Nanobody edits against an Arthrobacter HPt domain-containing protein

The binder covered a mostly helical face of the target, an HPt domain-containing protein from Arthrobacter. Leucines, methionines and a phenylalanine lay among serines there, with charged residues nearby. All structures and outcomes below were computed by modelling the complex, not measured.

Target sequence: MTVTMLPLVCTATLHSLEESLDGEQALCRSFVCRYVDMWPQRFNRICDAVTTGQKDDAMDAALSLRSSSMMVGAARLGELATDLIRSLEGGCPGAAAKTLPALQLCGNQTAYHLKTSYVNAA

Starting nanobody: QVQLQESGGGLVQAGGSLRLSCAASGRTFSIVLMGWFRKAPGKEREFVAAIDTSGDSIYYADSVKGRFAFSRDNAKNTVYLQMNSLKPEDTAVYYCVALKMRPGSGYYYTFELYWGQGTQVTVSS

Here is the predicted structure of the unmutated complex.
Amino acid sequence: MTVTMLPLVCTATLHSLEESLDGEQALCRSFVCRYVDMWPQRFNRICDAVTTGQKDDAMDAALSLRSSSMMVGAARLGELATDLIRSLEGGCPGAAAKTLPALQLCGNQTAYHLKTSYVNAA
Amino acid sequence: QVQLQESGGGLVQAGGSLRLSCAASGRTFSIVLMGWFRKAPGKEREFVAAIDTSGDSIYYADSVKGRFAFSRDNAKNTVYLQMNSLKPEDTAVYYCVALKMRPGSGYYYTFELYWGQGTQVTVSS
């Protein structure tokens, strides 16, 4: 299955998060809003670490992105973070850097979608 | 099963400080968030503060921003809430919570929230 077949956001996961927080919709919205607001900084950290060869920092940033993406239902970005992790583990020079344009595009789309469809749609 | 043990509550004068701690034990490997809720008499339970386990994001309720500071010790599965400039309206039972993420079908995830037994914080005027 290619990453482009995944939805940007799995709404069932978001619904499950709301339910598990005992109906605290404002808290769930705060989590998603923070996720959206942090995206530029997360990408910059990943990009800087990958392009300067800081593998451990790149791995930490990628694992953090994957985990937070899973929590808010950002399925496509989470899978791209998984691909980045695999590229970093593979050790091939330049492989991780090649994933960055797709990661940036998907992250921008995901952040915009969550902001317009969930955070602002209250 | 996740077990949460709070400590650090007590009686303090207005303007004073307390530090709450919460240790998680049991099957903790998939906890994605730890935090605090509080329940005051006659009020609904309210969110206070939380941190995701990646350490990237800390969340505060507006009523406590600037006064409370949240931190985590990843090695011990322990979180701390430093409460400064306490007010009588901060009087409540404070509950530690942990949010566990469970895999569902495909790219779908579900969550379960675990609650501690609570620790009383009383702020006198």
């Amino acid at each position: 299955m290619t990453v482009t077949m995944l939805p940007l956001v799995c709404t069932a996961t978001l619904h499950s998060l709301e339910e598990s927080l005992d109906g605290e919709q404002a808290l769930c919205r705060s989590f998603v809003c923070r996720y959206v607001d942090m995206w530029p900084q997360r990408f910059n950290r990943i990009c800087d670490a990958v392009t300067t060869g800081q593998k451990d920092d790149a791995m930490d940033a990628a694992l953090s992105l994957r985990s937070s993406s899973m929590m808010v239902g950002a399925a496509r970005l989470g899978e791209l973070a998984t691909d980045l992790i695999r590229s970093l583990e593979g050790g091939c020079p330049g492989a991780a850097a090649k994933t960055l344009p797709a990661l940036q595009l998907c992250g921008n789309q995901t952040a915009y979608h969550l902001k317009t469809s969930y955070v602002n749609a209250a | 099963q996740v077990q949460l043990q709070e400590s650090g509550g007590g009686l303090v004068q207005a303007g004073g400080s307390l530090r709450l701690s919460c240790a998680a034990s049991g099957r903790t490997f998939s906890i994605v968030l730890m935090g605090w809720f509080r329940k005051a008499p006659g009020k609904e339970r309210e969110f206070v503060a939380a941190i995701d386990t990646s350490g990237d994001s800390i969340y505060y309720a507006d009523s406590v921003k600037g006064r409370f500071a949240f931190s985590r010790d990843n090695a011990k599965n322990t979180v701390y809430l430093q409460m400064n400039s306490l007010k009588p309206e901060d009087t409540a039972v404070y509950y530690c919570v942990a949010l566990k993420m469970r895999p569902g079908s495909g790219y779908y995830y579900t969550f379960e929230l675990y609650w501690g037994q609570g620790t009383q914080v009383t702020v006198s005027s």

Numbering ran sequentially along each chain, without an antibody scheme. In the binder's CDR3 loop, Phe111 rested against target Thr13, Ser16, Leu17 and Met71, and Tyr107 against target Leu6, Pro7, Cys10 and Ala75. In CDR2, Tyr59 covered target Ser30, Phe31 and Arg34. Framework Arg45 formed a salt bridge with target Asp22. Each mutant was built from and compared with the baseline, meaning the best design so far.

As a variant of the baseline, the CDR3 mutant L99V/Y107R was predicted to be a far weaker binder. Binder Leu99 had touched target Leu21, and Tyr107 had covered the nonpolar patch around target Pro7. The mutant could not be placed reliably. A shorter side chain at 99 and a charge at 107 could each have cost hydrophobic contact.

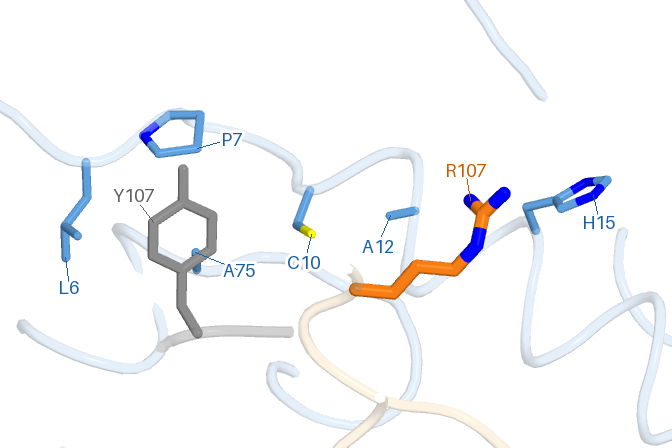
Y107R laid onto the earlier design's pose, with the old side chain gray, the new one orange and target residues, including Leu6, Pro7, Cys10 and Ala75, blue. Here and below, any dashes link polar atoms that lie close in one sampled model; the discussion ignores those that don't recur across predictions.

Together, Y107E, Y108A, Y109D and F111R greatly weakened predicted binding. These CDR3 rings had spanned the target from Leu6 to Leu17 and across to Met70 and Met71. No dependable binding mode emerged, probably because charged groups and a small alanine replaced that broad nonpolar cover poorly.

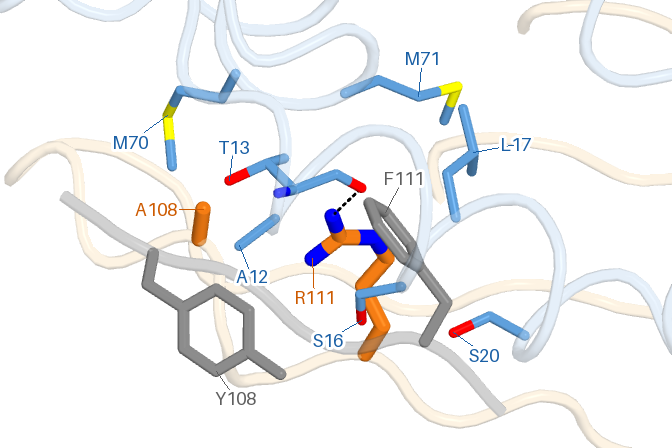
F111R and Y108A beside target Ala12, Thr13, Leu17 and Met71.

Once Y59R and F111Y were introduced, the modelled interaction weakened sharply, and the binder's position became uncertain. Arginine at 59 may have been repelled by target Arg34, while tyrosine at 111 brought a hydroxyl toward target Leu17 and Met71, where shedding its water could be costly.

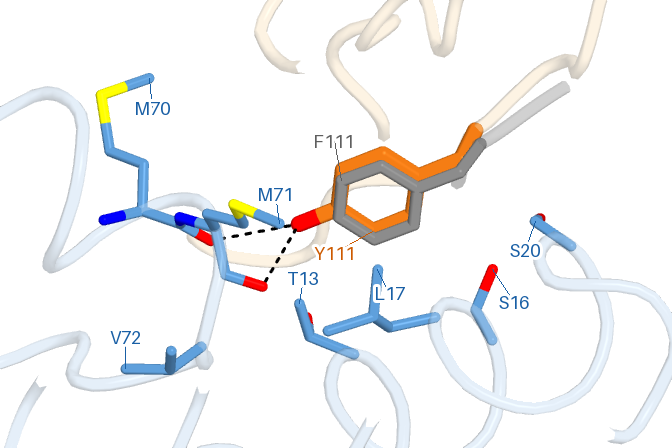
F111Y among target Thr13, Ser16, Leu17 and Met71.

The effect of Y59F, L99V, Y107E and Y109I was reduced target engagement in the prediction. Binder Phe59 kept the tyrosine's partners and added target Leu27, and binder Leu33 gained target Met71. However, Val99 only grazed target Leu21, and Glu107 retained just a faint touch on target Cys10. Ile109 kept the backbone hydrogen bond to target Thr13 but lost Met70. The CDR3 losses appeared to outweigh the gains.

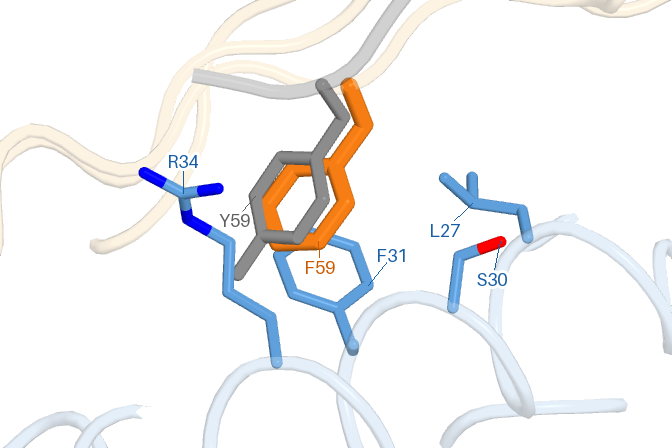
Y59F against target Leu27, Ser30, Phe31 and Arg34.

Predicted affinity following S54A and L99Y turned out much lower. Ser54 in CDR2 had only brushed target Arg42 and Ser64, while Leu99 had met target Leu21. Crowding by the larger tyrosine was plausible, but there was no trustworthy complex in which to check it.

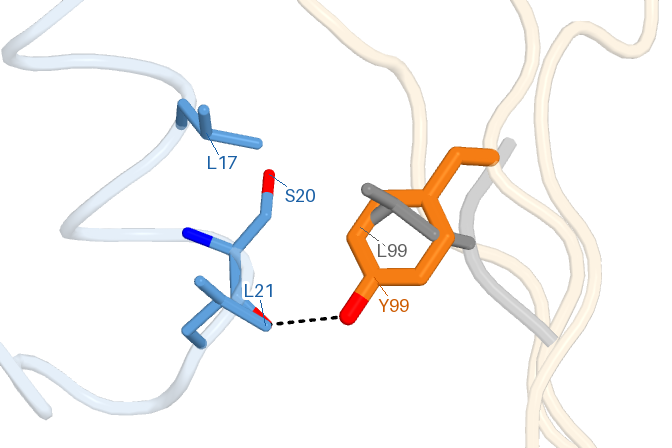
L99Y near target Leu17, Ser20 and Leu21.

For S54N, D56E, F111L and E112Q, computed affinity showed a steep decline from the baseline. Asn54 gained a backbone hydrogen bond to target Ser64 and contact with Ser67. Glu56 traded the aspartate's links to target Arg42 and Ser64 for a salt bridge with target Arg45, and position 112 stayed marginal. Leu111 retained target Leu17 and made backbone hydrogen bonds to Ser16 and Ser20, but lost Thr13 and Met71. Binder Tyr107 and Tyr108 also slipped off target Pro7 and Thr13 respectively, suggesting that new polar bonds could not compensate for a loosened CDR3.

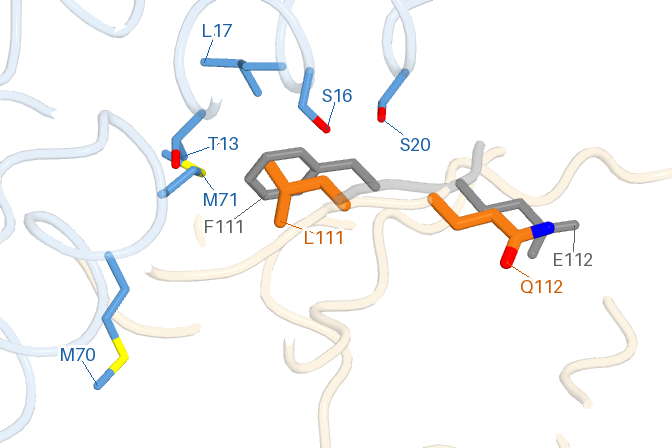
F111L and E112Q beside target Ser16, Leu17, Ser20 and Met71.

The Y109F/F111E mutant was expected to bind far more weakly than the baseline. It had no well-defined placement. The edit at 109, which had leaned on target Met70, removed only a hydroxyl. The likelier cause was the carboxylate at 111, where a ring had covered target Leu17 and Met71, though the edits were not separated.

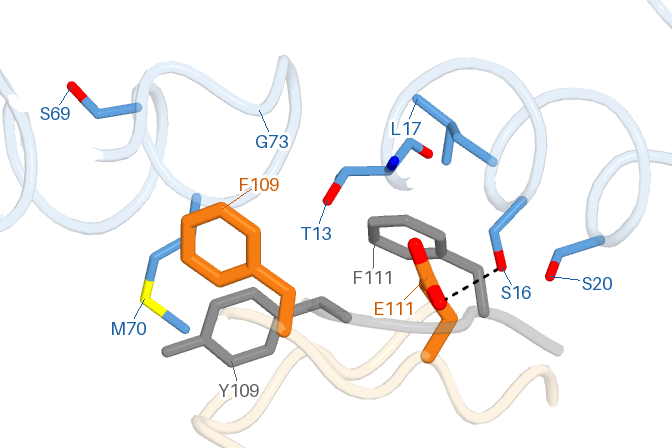
F111E and Y109F near target Thr13, Ser16, Leu17 and Met70.

Combining V32D, M101V, Y107R and Y108D severely weakened modelled binding. Val32 in CDR1 had contacted target Met71, Met101 in CDR3 had contacted target Met70, and both tyrosines had bordered target Cys10. The new contacts were unresolved, but placing charges against so much nonpolar surface probably hurt.

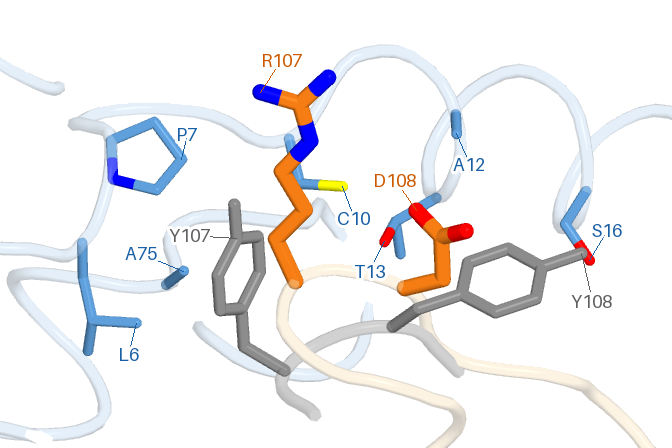
Y107R and Y108D beside target Leu6, Pro7, Cys10 and Ala12.

With S54Q and M101W in place, the predicted interaction weakened. Gln54 reached target Ser67, whereas the serine had made only glancing contacts, and Trp101 lay on target Met70 as the methionine had. The contacts did not explain the decline.

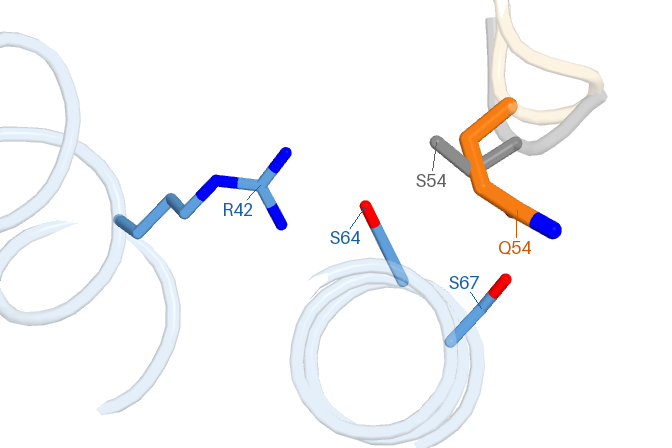
S54Q near target Arg42, Ser64 and Ser67.

Under K100V, R102S, Y109G and F111L, computed target engagement was greatly reduced. Binder Lys100 and Arg102 had lacked stable target partners, whereas the rings at 109 and 111 had covered target Met70 and Met71. No reliable arrangement was found. Losing those rings, along with glycine's added flexibility, may have unsettled CDR3.

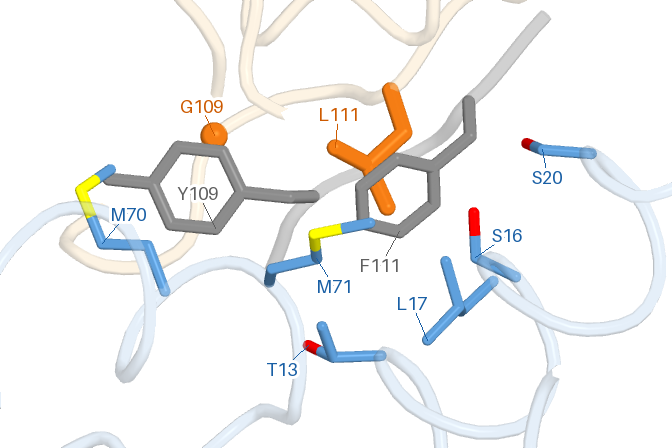
F111L and Y109G beside target Thr13, Leu17, Met70 and Met71.

Predicted affinity after Y108M and Y109R came out higher. Met108 kept target Cys10 and Ala12 while giving up Thr13. Arg109 preserved both the backbone hydrogen bond to target Thr13 and the contact with Met70, for which its long hydrocarbon stem may have stood in for the ring. No added contact explained the gain, although flexible methionine may have fitted its patch more easily. Both edits entered the baseline.

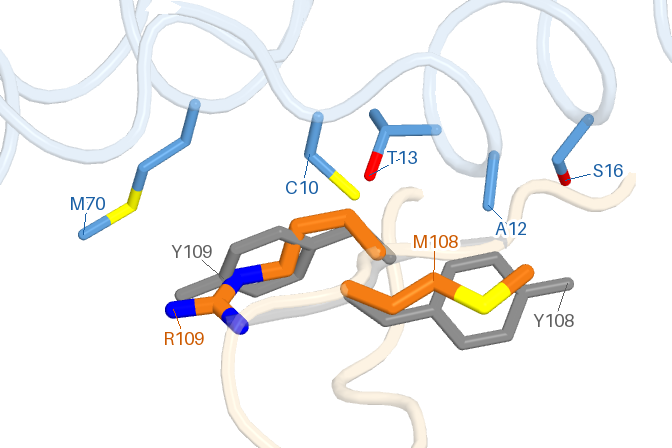
Y108M and Y109R against target Cys10, Ala12, Thr13 and Met70.

For S57G, L99T, E112W and L113F, expected affinity fell far below the new baseline. Ser57 in CDR2 had lain against target Arg34 and Leu99 against target Leu21, while Glu112 and Leu113 only skimmed target Ser20 in this baseline. The mutant's placement was uncertain. A small polar residue at 99 and bulky rings nearby may have spoiled the fit around target Leu21.

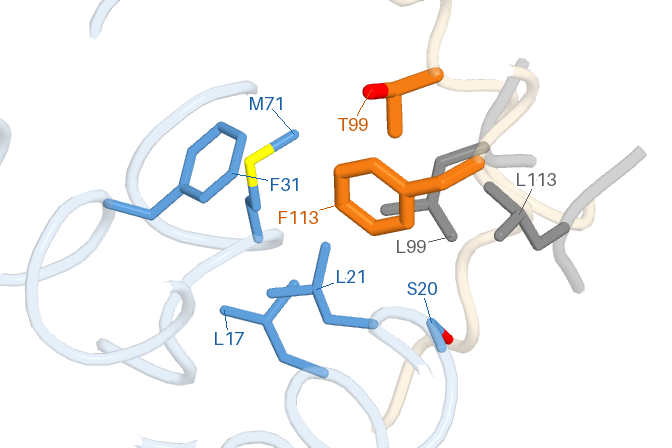
L113F and L99T near target Leu17, Ser20, Leu21 and Phe31.

As a variant of the baseline, F111Y/E112I was modelled as a much weaker binder. Ile112 remained as peripheral as the glutamate. Tyr111 hydrogen-bonded to the backbone of target Met71 but no longer nestled against that residue or Thr13, and its backbone bond moved from target Ser16 to Ser20. Binder Met101 lost target Met70, and Tyr107 left target Pro7 and Cys10 while gaining a hydrogen bond to Glu79. Added contacts from binder Phe47 and Tyr59 did not compensate. Satisfying the new hydroxyl may have displaced CDR3.

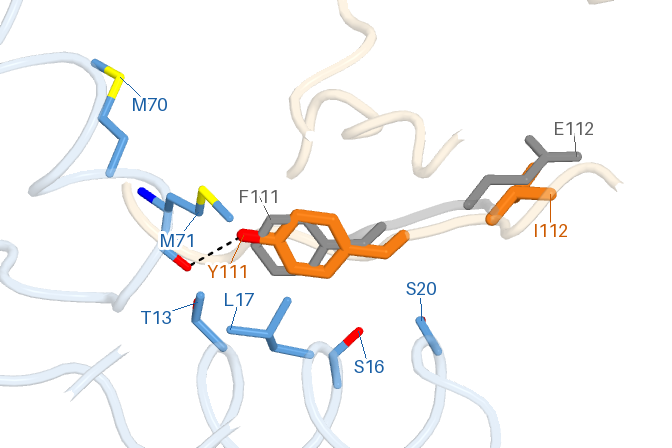
F111Y and E112I among target Ser16, Leu17, Ser20 and Met71.

M101Y with R109E greatly weakened predicted binding. Binder Met101 had spanned target Met70 and Met71, and Arg109 had also met target Met70. No convincing complex resulted. A rigid ring and a shorter, acidic side chain may have conformed poorly to the methionine pair.

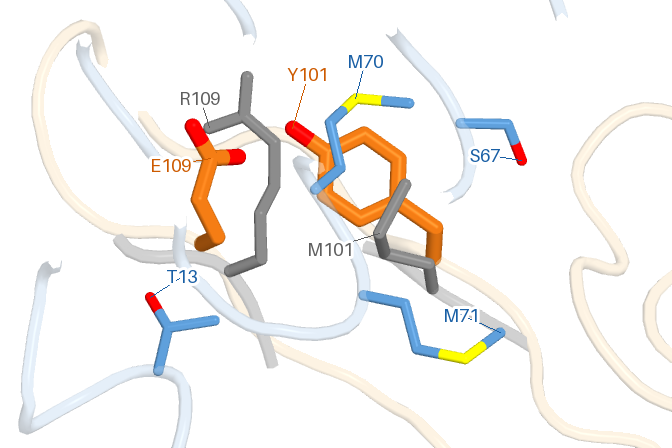
M101Y and R109E near target Thr13, Ser67, Met70 and Met71.

Once R109Y and L113M were introduced, the computed interaction strengthened. The restored Tyr109 made the same contacts as the arginine. Met113 settled against target Leu21, where the leucine had only skimmed Ser20, and binder Leu99 lost its own contact with Leu21. In the framework, Phe37 gained target Asp22, and Phe47 gained packing and a backbone hydrogen bond with target Glu24. The unbranched methionine may have let this side of the binder sit closer, though its effect was not isolated. This mutant became the baseline.

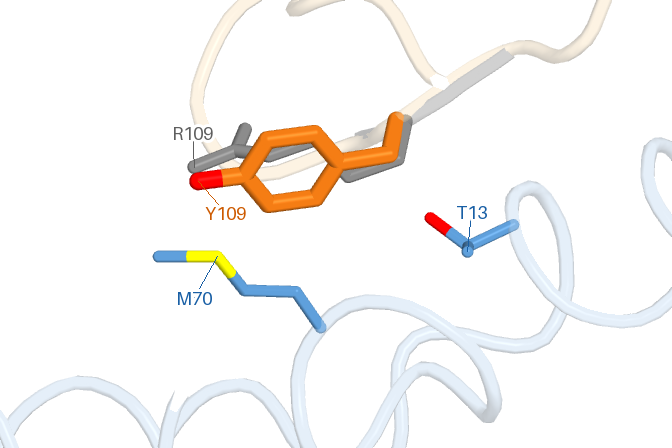
R109Y beside target Thr13 and Met70.

The effect of G55A, G104V, S105T and E112Y was improved target engagement in the prediction. In CDR2, Gly55 had scarcely reached target Arg42, whereas Ala55 rested on target Met38, a suitable partner for a methyl group. Neighbouring binder Ser54 gained a hydrogen bond to target Ser68. The edited CDR3 positions had no persistent target contact before or after, so G55A was the most direct explanation, but effects on loop shape remained possible. All four edits were kept.

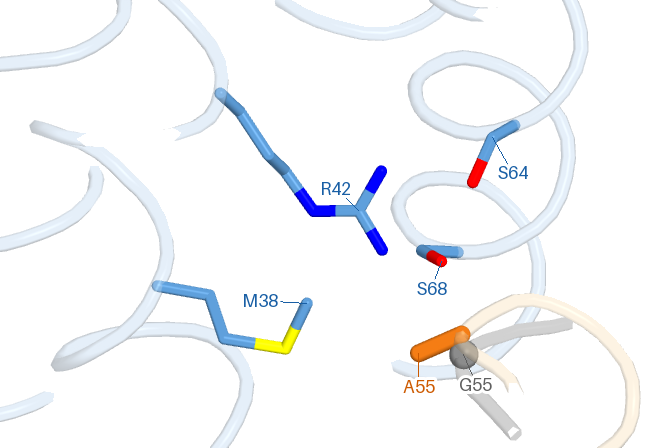
G55A near target Met38, Arg42, Ser64 and Ser68.

That mutant was the best design overall and was predicted to bind far better than the start. It carried G55A, G104V, S105T, Y108M, E112Y and L113M, with position 109 back at tyrosine.

Final nanobody: QVQLQESGGGLVQAGGSLRLSCAASGRTFSIVLMGWFRKAPGKEREFVAAIDTSADSIYYADSVKGRFAFSRDNAKNTVYLQMNSLKPEDTAVYYCVALKMRPVTGYMYTFYMYWGQGTQVTVSS

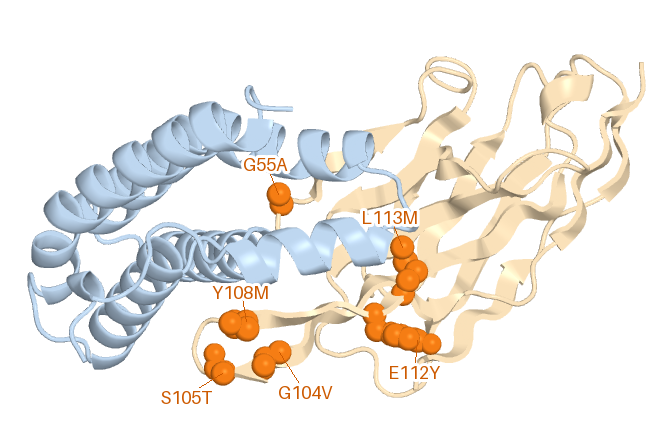
The whole final complex, with the target pale blue, the binder pale orange and the side chains that differ from the start as orange spheres.

Against this target, the predictions favored a CDR3 that laid hydrophobic side chains across the nonpolar surface, with Phe111 on target Thr13, Ser16, Leu17 and Met71, and Tyr107 on target Leu6, Pro7, Cys10 and Ala75. Every mutant that changed either fared worse, though always with other edits present. Around them, the favored design used flexible methionines: binder Met101 on target Met70 and Met71, Met108 on target Cys10 and Ala12, and Met113 on target Leu21. Binder position 109 accommodated tyrosine or arginine, both long enough to reach target Met70 while keeping the backbone bond to Thr13.

In CDR2, the predictions favored small residues, with Ser54 bonding to target Ser64 and Ser68, Ala55 touching target Met38 and Ser57 bonding to target Arg34, alongside an aromatic ring at 59 over target Phe31. Binder Val32 and Leu33 added nonpolar cover, and framework Phe37, Arg45, Phe47 and Trp115 held the target loop bearing Asp22 and Glu24. The predictions disfavored combinations that put charges at binder positions 32, 107 or 111, put acids at 108 or 109, replaced Leu99 or Met101, or exchanged Phe111 for even leucine or tyrosine. Extra hydrogen bonds did not rescue mutants that gave up CDR3 packing.